Q: The target is a CATRA-Associated Small Protein domain-containing protein from Pseudonocardiaceae: MLEREARNDALDVLDDLLGWELPSDRWPEVSARLTALAAAVRANDSAGVTAATVQLELISPLMGPGMGKEPTVPPTDAVREQQAEIVDSLRDKPDDDHPRTG

The starting binder is a nanobody, numbered sequentially along its chain: QVQLQESGGGLVQAGGSLRLSCAASGRDLRIFVIAWFRQTPGKEREFVAAIRKFLHQTLYADSVKGRLTISRGNAKNTVSLQMNVLKPDDTAVYYCAASRSYQRFEFEYWGQGTQVTVSS

In silico complex, binder last:
Amino acid sequence: MLEREARNDALDVLDDLLGWELPSDRWPEVSARLTALAAAVRANDSAGVTAATVQLELISPLMGPGMGKEPTVPPTDAVREQQAEIVDSLRDKPDDDHPRTG
Amino acid sequence: QVQLQESGGGLVQAGGSLRLSCAASGRDLRIFVIAWFRQTPGKEREFVAAIRKFLHQTLYADSVKGRLTISRGNAKNTVSLQMNVLKPDDTAVYYCAASRSYQRFEFEYWGQGTQVTVSS
């Protein structure tokens, strides 16, 4: 069972990510971090979800390495699909406060 | 909208300590990335330290590692910067900044700054 804080933090960053613009060669790095997040969600590993969420934050436009003057692009279709699958999985999981019935 | 106000600056001897505080009104600081920056006249603003939303993970500039500590305050919607073993090179105006979104390349909200002066 995922802790509510880990779940909500991940959902917040995942929603924010859809509005990121990054150089095209940074999106594979984002995809790798989404893969790690997905694995932690499948394992109900709250510490892993938190760690993967932090890794996404660290490559964000705000916190990541400077990009110089390179053109930036929005998320690829593959990244959008990864994001949506993780969001769906997180919304289907019970948390500490409201376990799912049925 | 969040408004930020720094406090705790002042004059201190080299080797001394100060504790800066950033107080917020309007919104809970826990939903923001909070950072401290500093600026000396004629130079660009320099990153000092950050604390990420909800997670207590901290990041520091190399020049301040081991001497400065960023932490969240408990009951007063504040973030603190504890500054130890201060050097004259730490003299600057220190700014608190906050951003809820990671989408922008600069922080969204800034305080007015507090002067720290370290004398030899």

Where do they meet?

A: At acidic target helices and neighbouring loops. Binder Lys53 in CDR2 forms a salt bridge with target Asp12, while binder Tyr102 in CDR3 lies against target Trp20 and hydrogen-bonds to Glu57. All structures and changes in binding here are computed predictions, unconfirmed by measurement.

Q: What comes of p.Arg52Tyr and p.Phe54Arg, in the binder's CDR2?

A: The pair greatly underperforms the start in silico. Binder Arg52 only grazes target Val54 and Glu57, and binder Phe54 has no stable partner, so the old contacts don't explain it. The variant cannot be placed reliably.

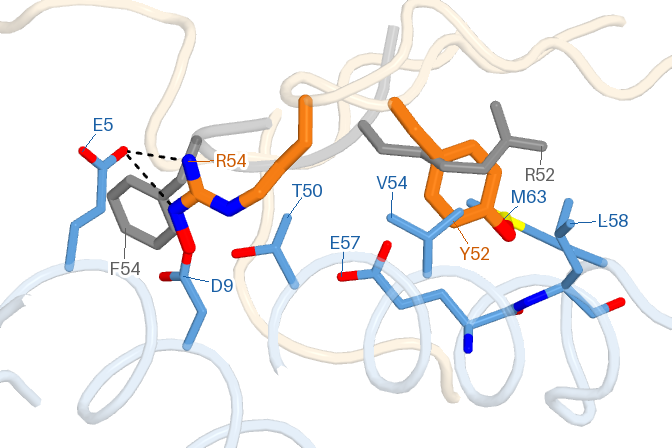
Replacements p.Arg52Tyr and p.Phe54Arg, with old side chains gray, new ones orange, and target residues including Val54 and Glu57 blue. Throughout, dashed lines are the polar contacts of just the one model drawn; the description keeps to bonds found in a majority of the models.

Q: And p.Phe32Leu in CDR1 with p.Leu55Ser in CDR2?

A: This step far outperforms the start in silico and becomes the best design so far. Leu32 meets target Asp16, where phenylalanine had no lasting contact. Position 55 leaves target Asp9, and its serine touches Leu58 and hydrogen-bonds to Glu57 through backbone and side chain. The binder shifts, bringing its Phe54 onto target Val13 and giving up contacts with target Leu62. Smaller side chains may allow this reseating, but neither replacement can take the credit alone.

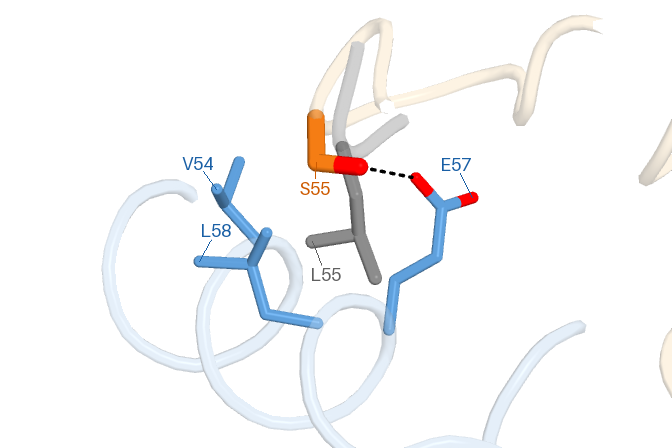
Replacement p.Leu55Ser near target Glu57 and Leu58, with the old binder laid onto the new pose.

Q: Building on that, what about p.Leu32Arg and, in CDR2, p.Gln57Arg?

A: They underperform in silico and are dropped. Binder Arg32 forms salt bridges with target Asp12 and Asp16, and binder Arg57 adds a hydrogen bond to the target's Leu58 backbone. However, binder Ser101 loses its bond to Asp16. The new charge pairs may not repay the cost of shedding water.

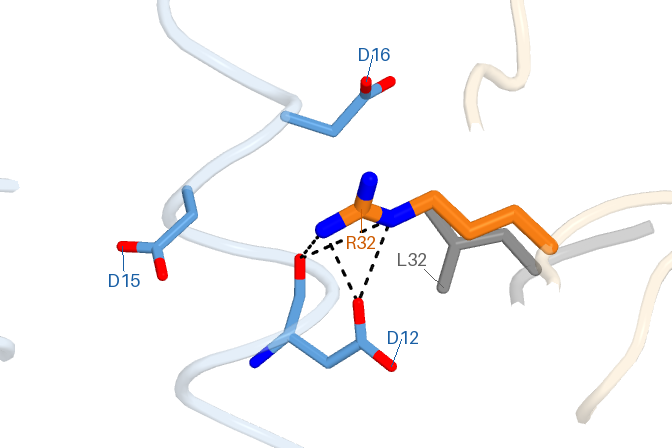
Replacement p.Leu32Arg beside target Asp12, Asp15 and Asp16.

Q: How do p.Ser55Thr and, in CDR3, p.Ser101Ala fare?

A: They roughly match the best design so far, which stays, as it does after any tie. Threonine retains a hydroxyl and the bonds to target Glu57. Alanine loses the bond to target Asp16, perhaps offset by a new salt bridge from binder Lys53 to target Asp9.

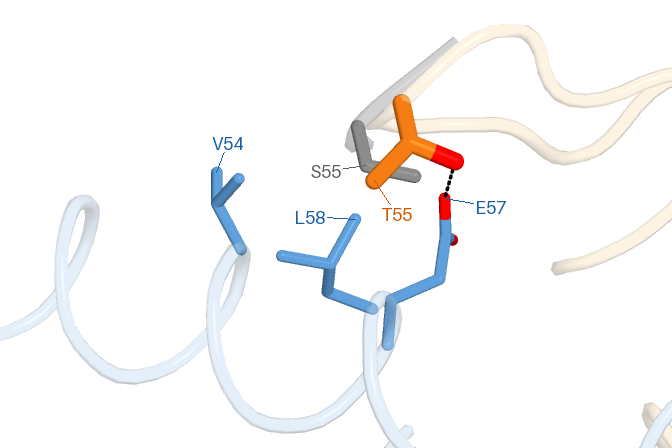
Replacement p.Ser55Thr beside target Glu57 and Leu58.

Q: What about p.Arg30Asp in CDR1 with p.Ser55Asp?

A: In silico, they underperform by a wide margin, leaving no dependable pose. Binder Arg30 had paired with target Asp12 and Asp15, and Ser55 with target Glu57. Aspartates there would face acids, so repulsion is a likely cause.

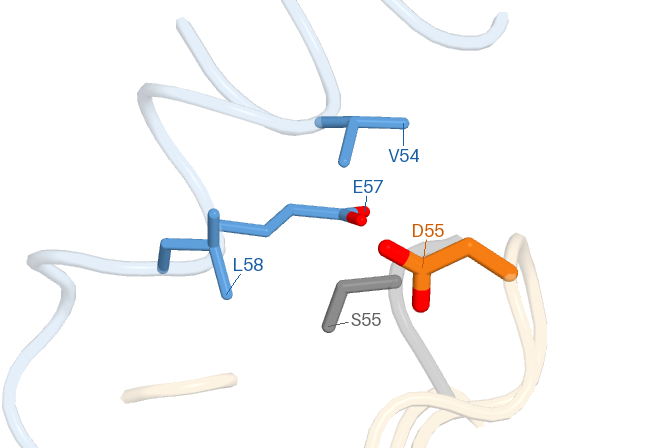
Replacement p.Ser55Asp with target Val54, Glu57 and Leu58.

Q: And p.Tyr102Phe with p.Phe105Trp, both in CDR3?

A: This variant underperforms heavily in silico. Phe102 still touches target Val13, Trp20 and Glu57, but loses Ser60 and the hydroxyl's bond to Glu57. Trp105 keeps target Met63 and Gly64 and adds Pro65. The cost could come from a ring left against an acid without its hydroxyl, from tryptophan's bulk, or both.

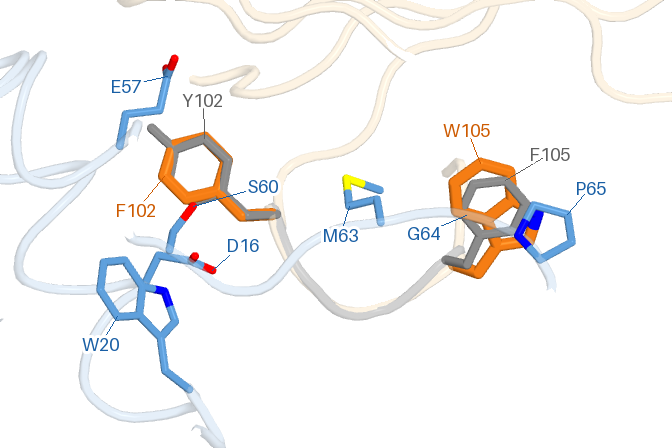
Replacements p.Tyr102Phe and p.Phe105Trp among target Trp20, Glu57 and Met63.

Q: What do p.Arg52Lys and p.His56Gly do in CDR2?

A: Together they outperform the best design so far in silico, and both are carried forward. Like arginine, Lys52 hydrogen-bonds to target Ser60, but it trades the backbone of Pro61 for that of Glu57 and also reaches Met63. Binder position 56 only brushes Glu57 either way. Lysine may fit better, or glycine may ease the loop's turn.

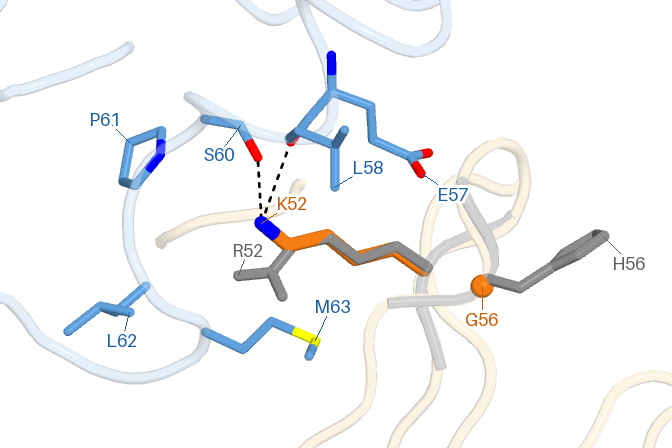
Replacements p.Arg52Lys and p.His56Gly near target Glu57, Ser60 and Met63.

Q: From there, what of p.Gln103Ser and p.Phe107Tyr in CDR3?

A: The prediction is about unchanged. The shorter Ser103 keeps target Pro61 but loses glutamine's bond to the Glu21 backbone, suggesting that bond is dispensable. Neither ring at binder position 107 engages the target steadily.

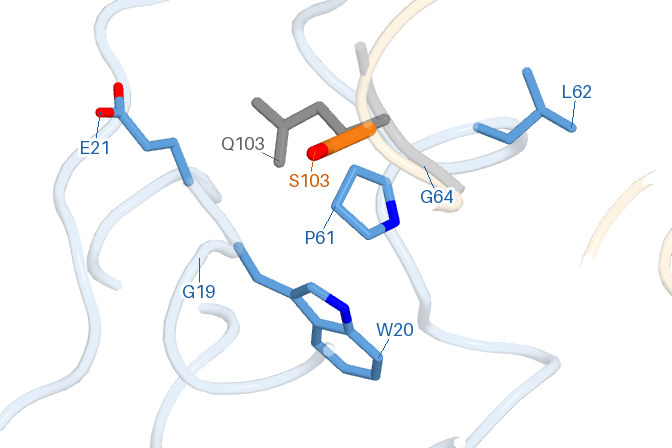
Replacement p.Gln103Ser near target Glu21 and Pro61.

Q: And p.Phe54Leu with p.Gln103Asn?

A: They come out about level. Leu54 holds target Asp9 and Glu57 but gives up Val13 and Thr53, while Asn103 lets go of target Glu21 and Pro61. The contacts don't explain why these losses cost so little.

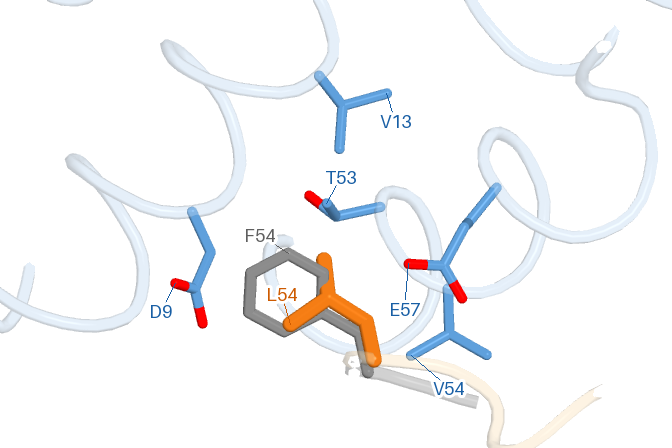
Replacement p.Phe54Leu among target Asp9, Val13 and Glu57.

Q: What happens with p.Ser55Met and p.Leu59Ile in CDR2?

A: The result is a near tie. Met55 loses the side-chain bond to target Glu57 but keeps the backbone one and rests against Val54 and Leu58, so nonpolar contact may compensate. Ile59 touches target Met63 as leucine did.

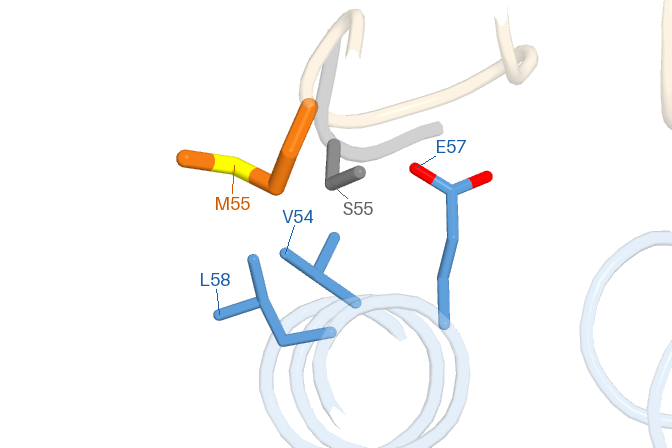
Replacement p.Ser55Met beside target Val54, Glu57 and Leu58.

Q: How about p.Tyr102Leu with p.Gln103Tyr?

A: This step is roughly neutral. Leu102 loses target Trp20 and the hydrogen bond to Glu57, but gains a backbone-to-backbone bond with Leu62. Tyr103 leaves target Glu21 for Asp16, Gly19 and Trp20. The hydroxyl at binder position 102 thus seems replaceable when other contacts form.

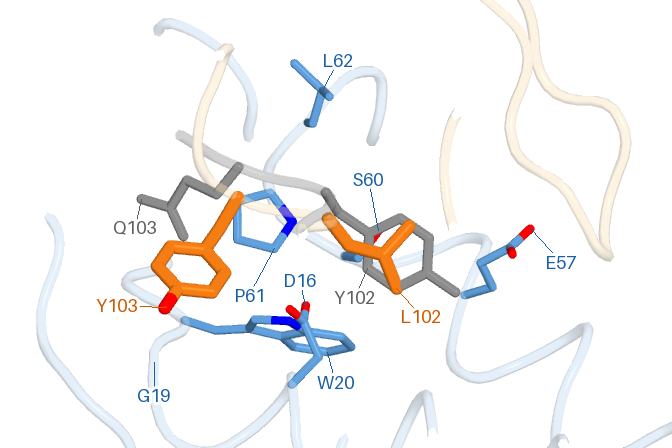
Replacements p.Tyr102Leu and p.Gln103Tyr among target Asp16, Trp20 and Leu62.

Q: And p.Lys53Glu with p.Ser55Arg?

A: They underperform severely in silico, and the binder's placement becomes uncertain. Both original residues bond to target Glu57 through their backbones. Glutamate may be repelled by the acidic surface, or arginine may disturb the loop's fit.

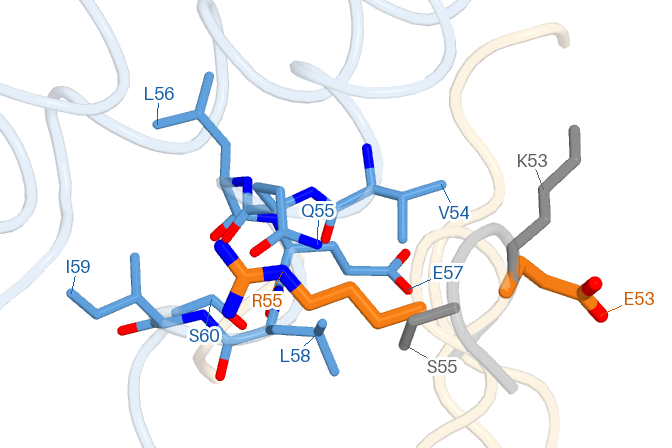
Replacements p.Ser55Arg and p.Lys53Glu near target Glu57 and Leu58, with the variant laid onto the earlier pose.

Q: What follows from p.Leu59Phe and, in CDR3, p.Arg100Met?

A: Predicted binding hardly moves. Phe59 touches target Leu62 as well as Met63, but binder Val33, Ala50 and Lys52 lose Met63, so the larger ring may merely exchange contacts. Met100, like arginine, only skims target Asp16.

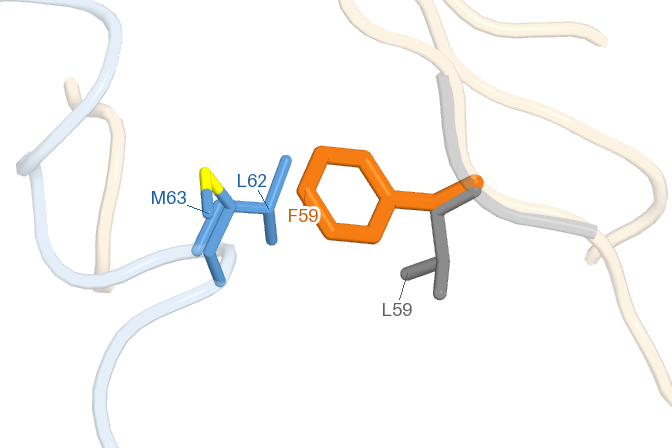
Replacement p.Leu59Phe beside target Leu62 and Met63.

Q: What about p.Phe54Tyr with p.Tyr102Leu?

A: They are on a par with the best design so far. Tyr54 adds hydrogen bonds to target Asp9 and Asp12, and Leu102 again swaps the bond to target Glu57 for a backbone bond with Leu62. Binder Val33 and Ala50 lose target Met63, possibly cancelling any gain.

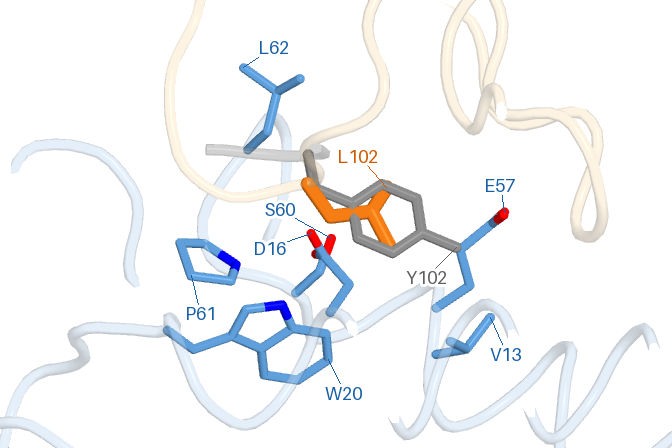
Replacement p.Tyr102Leu among target Trp20, Glu57 and Leu62.

Q: And p.Ser101Gly with p.Tyr102Arg?

A: In silico, this pair greatly underperforms. Arg102 keeps only the backbone bond to target Asp16, losing tyrosine's contacts with Val13, Trp20, Glu57 and Ser60. Binder position 101 remains marginal to the interface. A charged side chain probably suits this partly nonpolar patch poorly, though glycine could also loosen the loop.

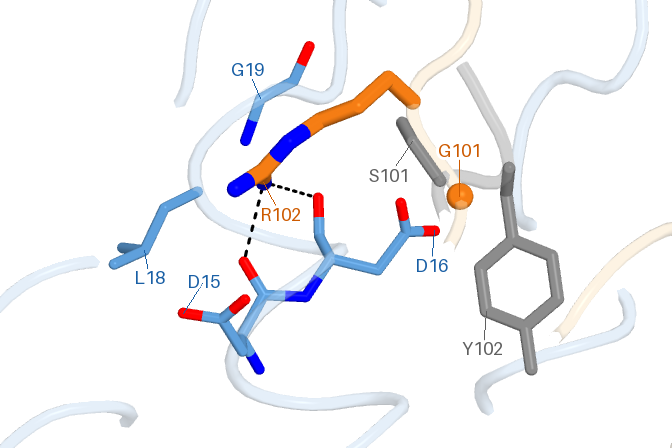
Replacements p.Tyr102Arg and p.Ser101Gly near target Asp15 and Asp16, with the old binder laid onto the new pose.

Q: How do p.Lys53Tyr and p.Ser55Gln fare?

A: They underperform sharply in silico, with no trustworthy pose to inspect. The stretch that bonded to target Glu57 is altered again. Since methionine is tolerated at binder position 55, losing Lys53 is a plausible cause, but no step isolates it.

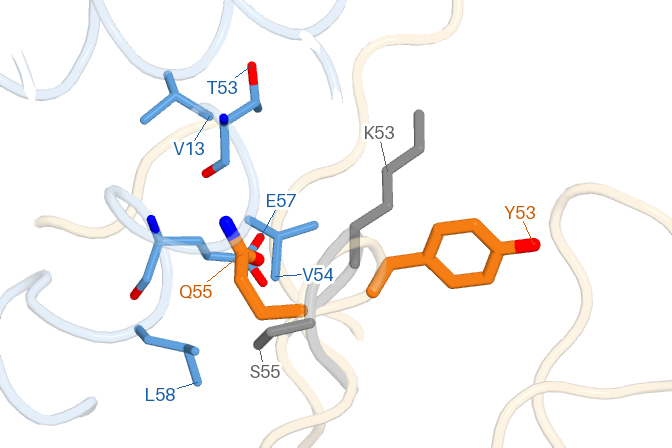
Replacements p.Ser55Gln and p.Lys53Tyr near target Val54 and Glu57, with the variant laid onto the earlier pose.

Q: What about p.Arg30Gly with p.Ser101Thr?

A: The outcome is essentially even. Gly30 loses the salt bridge to target Asp15 and most contact with Asp12, while Thr101 gains a hydrogen bond to target Asp16. Either these balance, or the arginine contributes little.

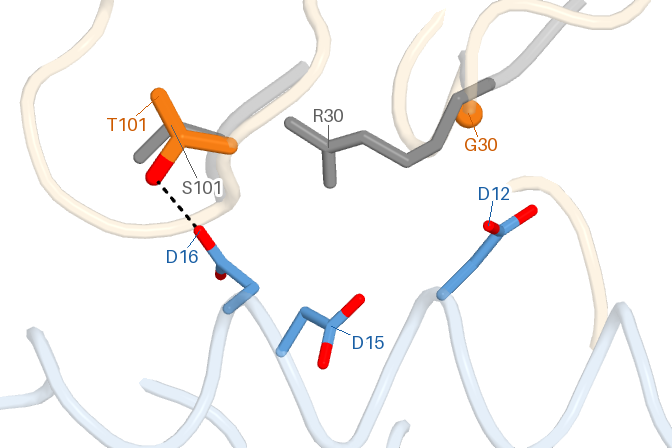
Replacements p.Arg30Gly and p.Ser101Thr beside target Asp12, Asp15 and Asp16.

Q: Which design is best overall?

A: The one carrying p.Phe32Leu, p.Arg52Lys, p.Leu55Ser and p.His56Gly: QVQLQESGGGLVQAGGSLRLSCAASGRDLRILVIAWFRQTPGKEREFVAAIKKFSGQTLYADSVKGRLTISRGNAKNTVSLQMNVLKPDDTAVYYCAASRSYQRFEFEYWGQGTQVTVSS

It far outperforms the start in silico, and its interface is confidently predicted.

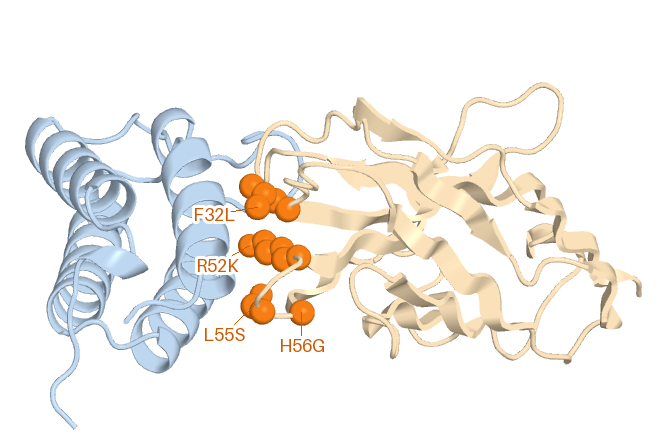
The final complex, with the target pale blue, the binder pale orange and side chains that differ from the start as orange spheres.

Q: What does this target want from a binder?

A: The predictions favor a CDR2 gathered around target Glu57, with hydrogen bonds from Lys52 and the backbone of binder residues 53 to 55, followed by Gly56. Serine suits position 55, with threonine or methionine tolerated, and position 54 accepts phenylalanine, tyrosine or leucine. Binder Leu32 sits against target Asp12 and Asp16, while the binder's nonpolar Val33, Ala50, Leu59 and Phe105 surround target Met63. Binder position 102 favors tyrosine or leucine.

They disfavor acids at binder positions 30, 53 and 55, other replacement of Lys53, and Phe102 combined with Trp105. Nor does an acidic target welcome positive charge everywhere: variants with arginine at binder position 32, 54, 55 or 102 all underperform in silico. Every replacement comes paired with another, so these preferences remain inferences.